Biochemist: What is the starting design, and how does it sit?

Structural biologist: It is a nanobody against a DUF1330 domain-containing protein from Campylobacterales. Every structure and outcome here is computed, so even a plausible effect remains unmeasured.

Biochemist: The target reads: MEKYTVVIEGTFNDNKMQSEEFAQYSKRSNANGEAHGGIVKNKFMIEGNLTQSNTPHFVILIEFPSKDAAKKAFSSEEYLSIIYLRDIIFKDVKILLPK

The nanobody, numbered sequentially and not by an antibody scheme, reads: QVQLVESGGGLVQAGGSLRLSCAVSGRTFSTDVYGWFRQAPGKEREFVATINAGSGRTLYADSVKGRFTISRDTAKNMVFLQMNSLKIEDTALYYCAVIFGFTDDPKYIDFFTNYWGQGTQVTVSS

Structure prediction before any mutation:
């Protein structure tokens, strides 16, 4: 089975990076991802964009044991239960499935 | 699965020494940056030291410079913290963790830090 990397990019709502909502979302989403075999490969705080298009605040790369495992992680009962926190903390977030 | 497991804590008199160990599994050790952090009761978790496992480059909090030394063994996937000249103020639960990115900025270090161990207690008595 081929390992599969999900690309997450997002932008915080004002003052939400240090918020309790983000701390709780991070803790629970990390535990949920680990329960599905997810391993953080890297995290980037984005300083700028060389092409003047929309720029996210951050990019996170998470590797899963398979594409199916990644899809299950983001549709699990636990993940669905914390989406309300995601909507509070992020102005925009994309969980991208590469080819 | 990524695991970081601390050991080597204990009770020690002020002025004494302890060596903490952090066993790492589930990572490509030589490409990571690892850190030691500590948390005393009722206080925020604070940064202690980091090491780039590949280059060996280190960074220390001002409060521990000259007394603590972070090191690693790339063959055994281990990180160490040698703590000398211990003070009562060093009493805390000590954690190791993986630090992502190129940041030593305290503002962003929590965002970039993952895979916290369970911690090992260090208690310094007078």

Structural biologist: It leans mostly on CDR3. Its F100 lies along target strand residues V40 to K43, Y108 touches M17 and M45, and F112 covers K43 to M45. F111 nestles among the target's F12, F22, K43, M45 and F58. Binder N114 hydrogen-bonds to K43, while R27 and Y115 bond to the target's V40 backbone.

Biochemist: What does the candidate D110A/T113V/N114D, in CDR3, do?

Structural biologist: The modelled interface improves, making this the reference. Previously without steady contacts, position 110 now touches target M17, and 113 grazes S26, N30 and K43. D114 turns the hydrogen bond with K43 into a salt bridge and adds a backbone bond to N30. The pose shifts: R27 and Y115 leave V40, while framework E44 and R45 reach target Q18, and R45 pairs with E20. No single replacement can take the credit.

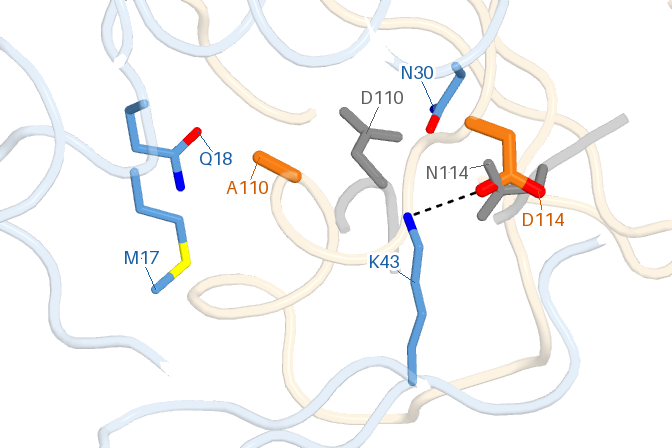
N114D and D110A near target M17, Q18, N30 and K43, with old side chains gray, new ones orange and target residues blue. Each close-up shows one of several predicted models, with close polar atoms joined by dashes; the text follows the consensus of the predictions, so the two can differ.

Biochemist: And P106N/K107L, earlier in that loop?

Structural biologist: A large predicted loss, with no reliable placement on the target. P106 brushes target Q18 in the reference, and K107 makes a backbone bond to it. Removing the rigid proline may loosen the loop.

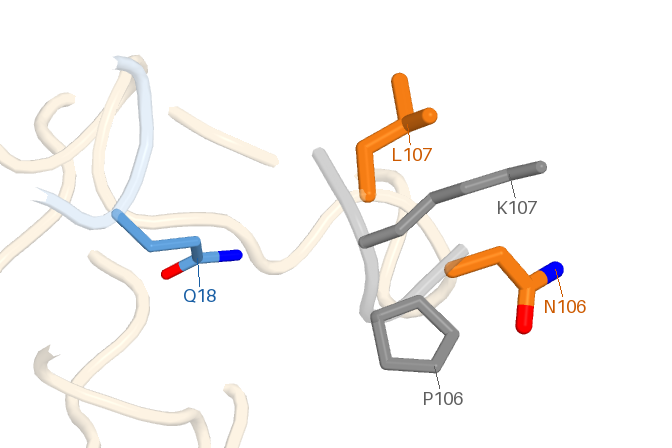
K107L and P106N overlaid on the reference pose, near target Q18.

Biochemist: How about F111I/Y115R?

Structural biologist: It comes out far behind in the prediction, its pose uncertain. The reference's F111 fills a largely hydrophobic pocket of target F12, M17, F44, M45, F58 and I60, with a backbone bond to K43. Y115 lies against helix residues N30, A31 and E34, hydrogen-bonding to N30 and E34. Losing either ring could matter.

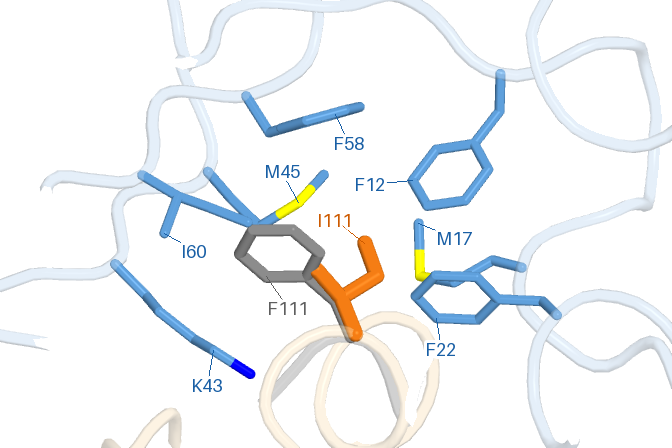
F111I overlaid on the reference pose, amid target F12, M17, M45 and F58.

Biochemist: What about Y108W/D114E?

Structural biologist: It is less likely to bind, by the model. W108 keeps target M17 and M45 and adds H57, but the longer E114 loses the K43 salt bridge. Binder F111 also slips off F44 and M45, and Y115 off N30, suggesting a disturbed fit.

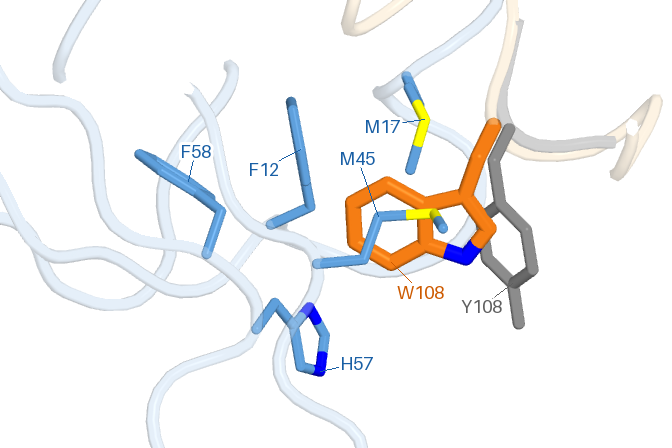
Y108W beside target M17, M45 and H57.

Biochemist: And F111L/D114S?

Structural biologist: The modelled interface deteriorates sharply, leaving no dependable pose. Leucine lacks the flat ring that fills the pocket, and serine lacks the charge that pairs with target K43. Either may contribute.

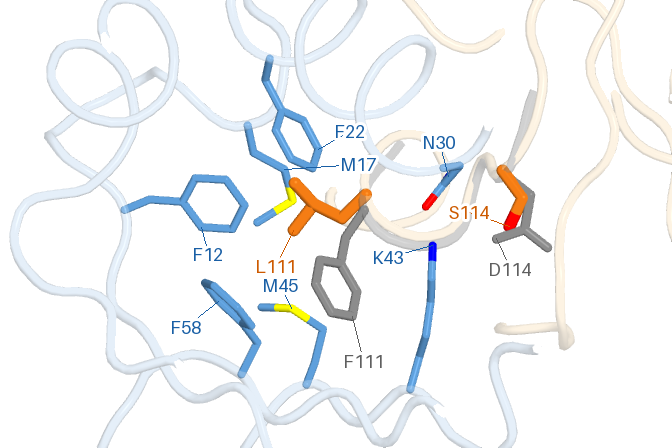
F111L and D114S overlaid on the reference pose, near target F12, N30, K43 and F58.

Biochemist: What does F111Y/F112I/Y115L give?

Structural biologist: A heavy predicted loss, and the model cannot settle on a placement. Tyrosine would bring a hydroxyl into the greasy pocket. The other replacements remove the rings lying on target K43 and M45 and on the helix, so the cause is ambiguous.

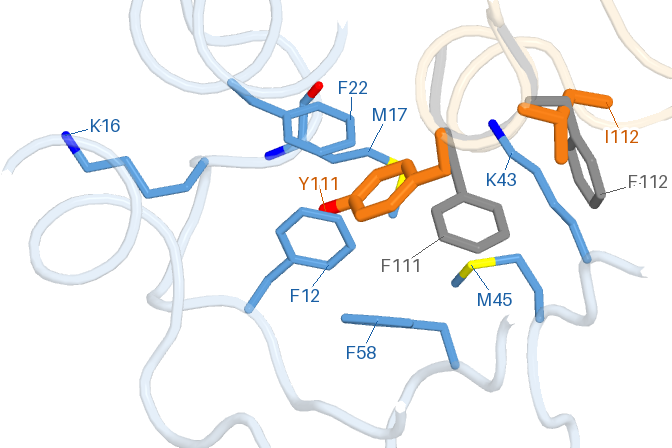
F111Y and F112I overlaid on the reference pose, near target F12, K43, M45 and F58.

Biochemist: How does Y108R/F111M/Y115D fare?

Structural biologist: It is much less likely to bind, by the model, with no trustworthy pose. Flexible methionine may fill the pocket poorly. Arginine would put charge beside the target's methionines, and aspartate could repel its E34.

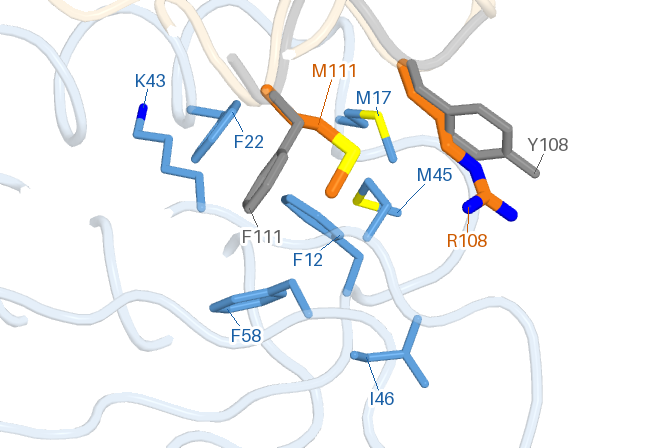
F111M and Y108R overlaid on the reference pose, near target F12, M17 and M45.

Biochemist: And F111N/Y115D?

Structural biologist: This falls far behind in the prediction and has no clear position. Small, polar asparagine seems ill suited to a hydrophobic pocket, though the acid near target E34 is again a suspect.

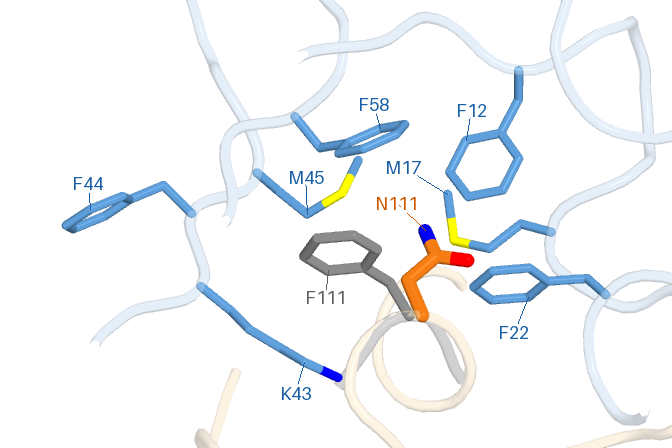
F111N overlaid on the reference pose, amid target F12, F44, M45 and F58.

Biochemist: What happens with F100W/Y108D?

Structural biologist: The prediction is essentially level, so the reference stays. W100 covers the same target strand as phenylalanine and adds a hydrogen bond to the V40 backbone. D108 keeps M45 but loses M17. The effects may cancel, or both may be small.

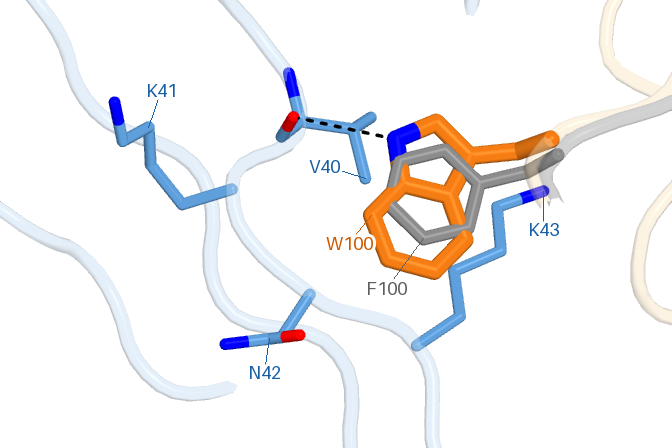
F100W along target V40, K41, N42 and K43.

Biochemist: And F100H/D114F/Y115W?

Structural biologist: There is no real predicted change, and it is not kept. H100 lets go of the strand. F114 gives up the salt bridge but rests on target N30 and E34, W115 lies on K27 and A31, and binder W116 gains a backbone bond to K27. New helix contacts perhaps offset the losses.

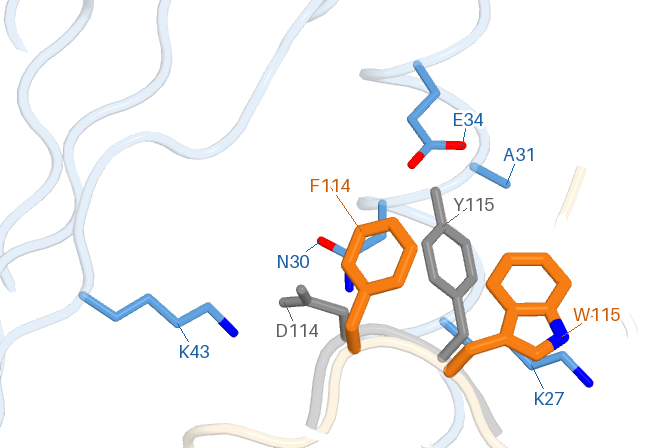
D114F and Y115W near target K27, N30, A31, E34 and K43.

Biochemist: What about Y108V/F111W/F112Y?

Structural biologist: The modelled interface deteriorates badly, and its geometry is unreliable. Tryptophan may be too bulky for the pocket, but both other replacements also alter side chains that touch target M45.

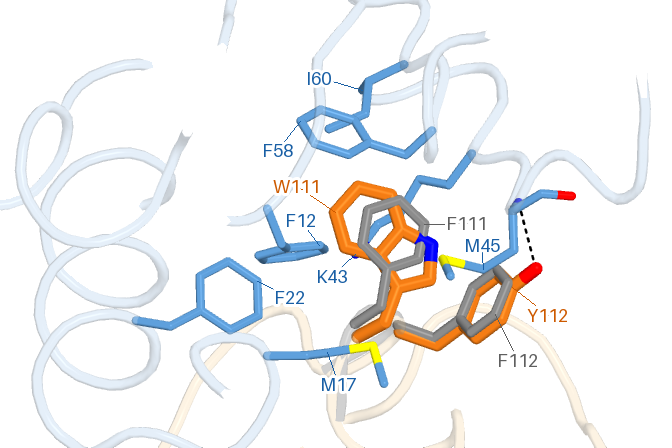
F111W and F112Y near target F12, K43, M45 and F58.

Biochemist: And F111T/V113T?

Structural biologist: A steep predicted loss, without a credible pose. V113 only grazes the target, so I suspect the small, polar threonine at 111, which would leave much of the pocket empty.

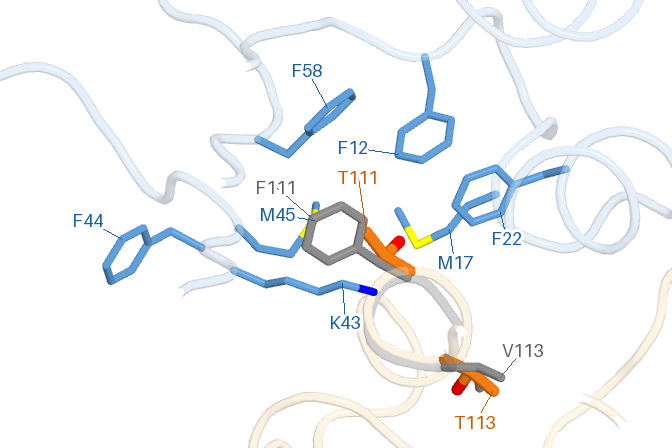
F111T and V113T overlaid on the reference pose, near target F12, F22, K43 and F58.

Biochemist: How does Y108W/F111W do?

Structural biologist: It lands far behind in the prediction, with no firm placement. The earlier W108 candidate still holds a pose, which points toward crowding by W111, without proving it.

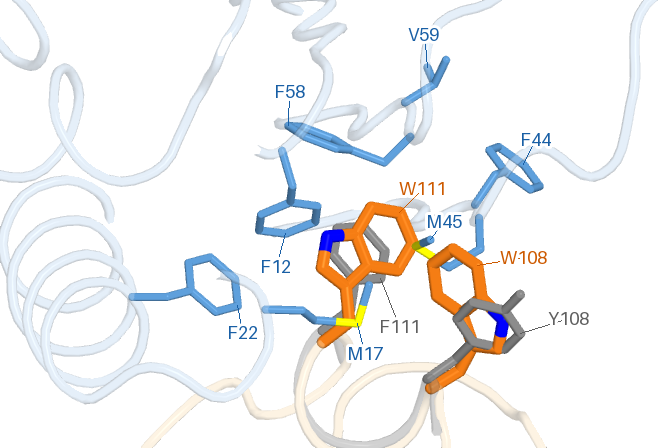
F111W and Y108W overlaid on the reference pose, near target F12, M17, M45 and F58.

Biochemist: And F100Q/F111L?

Structural biologist: By the model, it is far less likely to bind, and its position is unresolved. Rings leave both the strand and the pocket. Since the H100 candidate copes without strand contact there, leucine at 111 seems the likelier cause.

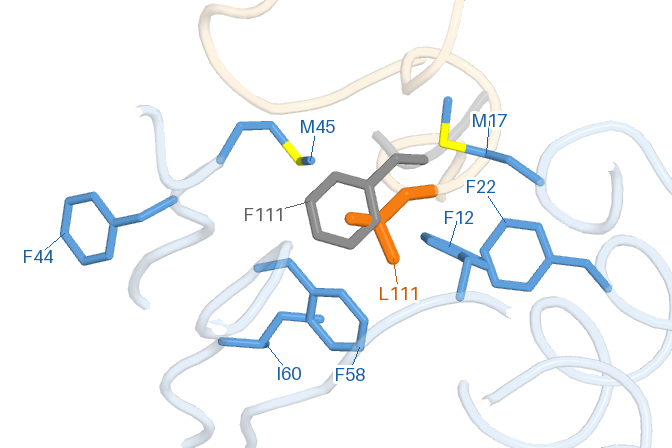
F111L amid target F12, M17, M45, F58 and I60.

Biochemist: What does V33A/Y115W give, pairing CDR1 with CDR3?

Structural biologist: A predicted gain, and it becomes the reference. W115 gives up tyrosine's hydrogen bonds but still covers target N30, A31 and E34, where a broad ring plausibly suits the helix surface. Binder Q1 and W116 gain backbone bonds to E34 and K27 respectively, and F29 meets target I39. Position 33 has no steady contact before or after, so any role is probably indirect.

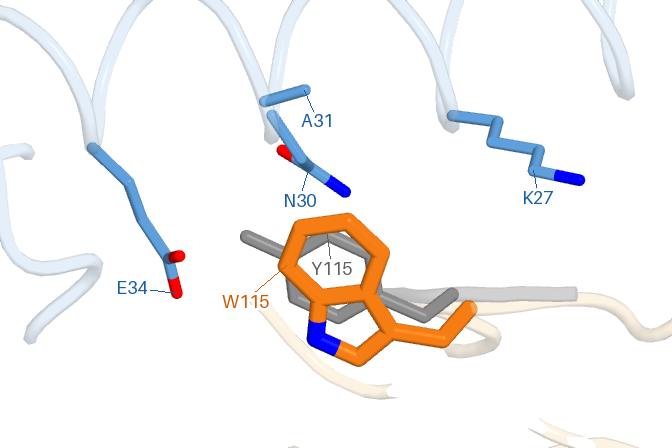
Y115W against target K27, N30, A31 and E34.

Biochemist: And F100L/A110F?

Structural biologist: The modelled interface deteriorates. F110 adds target Q18 to alanine's M17 contact, and V113 gains a backbone bond to K43. However, L100 keeps only V40, dropping K41 and K43, and binder Q1 loses E34. Thinner strand coverage may outweigh the additions.

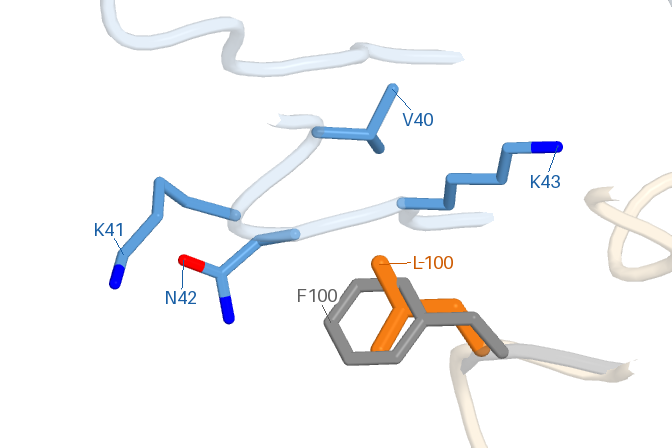
F100L beside target V40, K41, N42 and K43.

Biochemist: What about K107Y/A110F?

Structural biologist: It comes out ahead in the prediction and is the new reference. Y107 trades lysine's backbone bond to target Q18 for packing on M17 and Q18, which F110 also covers. The rings plausibly shelter this target loop together. F110 appears in the previous candidate too, so its value may depend on what accompanies it.

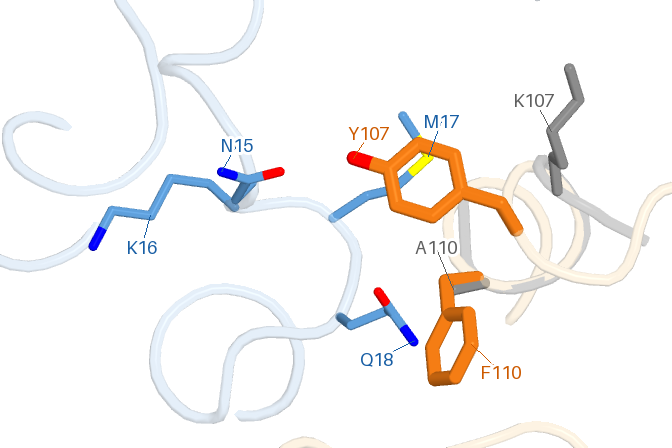
A110F and K107Y beside target N15, K16, M17 and Q18.

Biochemist: And F110Y/F112W?

Structural biologist: A large predicted loss. Y110 keeps its packing and adds a hydrogen bond to target Q18, and W112 still touches K43 and M45. Binder F100 loses K41 and Y107 loses Q18, but these changes hardly explain so big a drop.

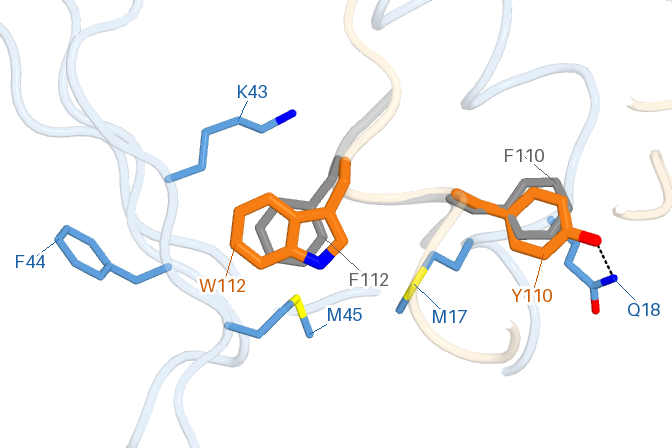
F110Y and F112W near target M17, Q18, K43, F44 and M45.

Biochemist: Which design is best overall?

Structural biologist: The one carrying V33A/K107Y/D110F/T113V/N114D/Y115W. It is far ahead of the start in the prediction, with a confidently modelled interface.

Its sequence is: QVQLVESGGGLVQAGGSLRLSCAVSGRTFSTDAYGWFRQAPGKEREFVATINAGSGRTLYADSVKGRFTISRDTAKNMVFLQMNSLKIEDTALYYCAVIFGFTDDPYYIFFFVDWWGQGTQVTVSS

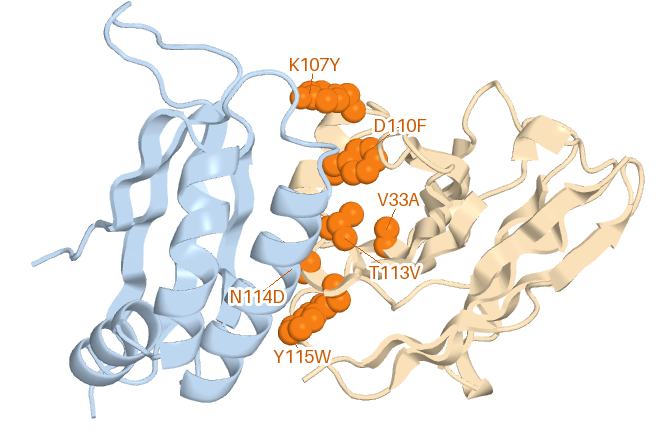
The final complex, with the target pale blue, the binder pale orange and side chains that differ from the start as orange spheres.

Biochemist: So what does this target want from a binder?

Structural biologist: Above all, the predictions favor phenylalanine at 111, in the pocket around target F12, M45 and F58. Every candidate replacing it loses a dependable pose, though none changes it alone.

Around it, they favor aromatic rings: F100 along the V40 to K43 strand, Y107 and F110 over M17 and Q18, F112 on K43 and M45, and W115 on the helix. Y108, against the target's methionines, seems more tolerant of change. D114 pairs with target K43 and framework R45 with E20, although helix packing may stand in for the D114 salt bridge.

The predictions argue against reshaping 111, enlarging 110 and 112 together, or combining P106N with K107L. An added hydrogen bond does not guarantee a predicted gain.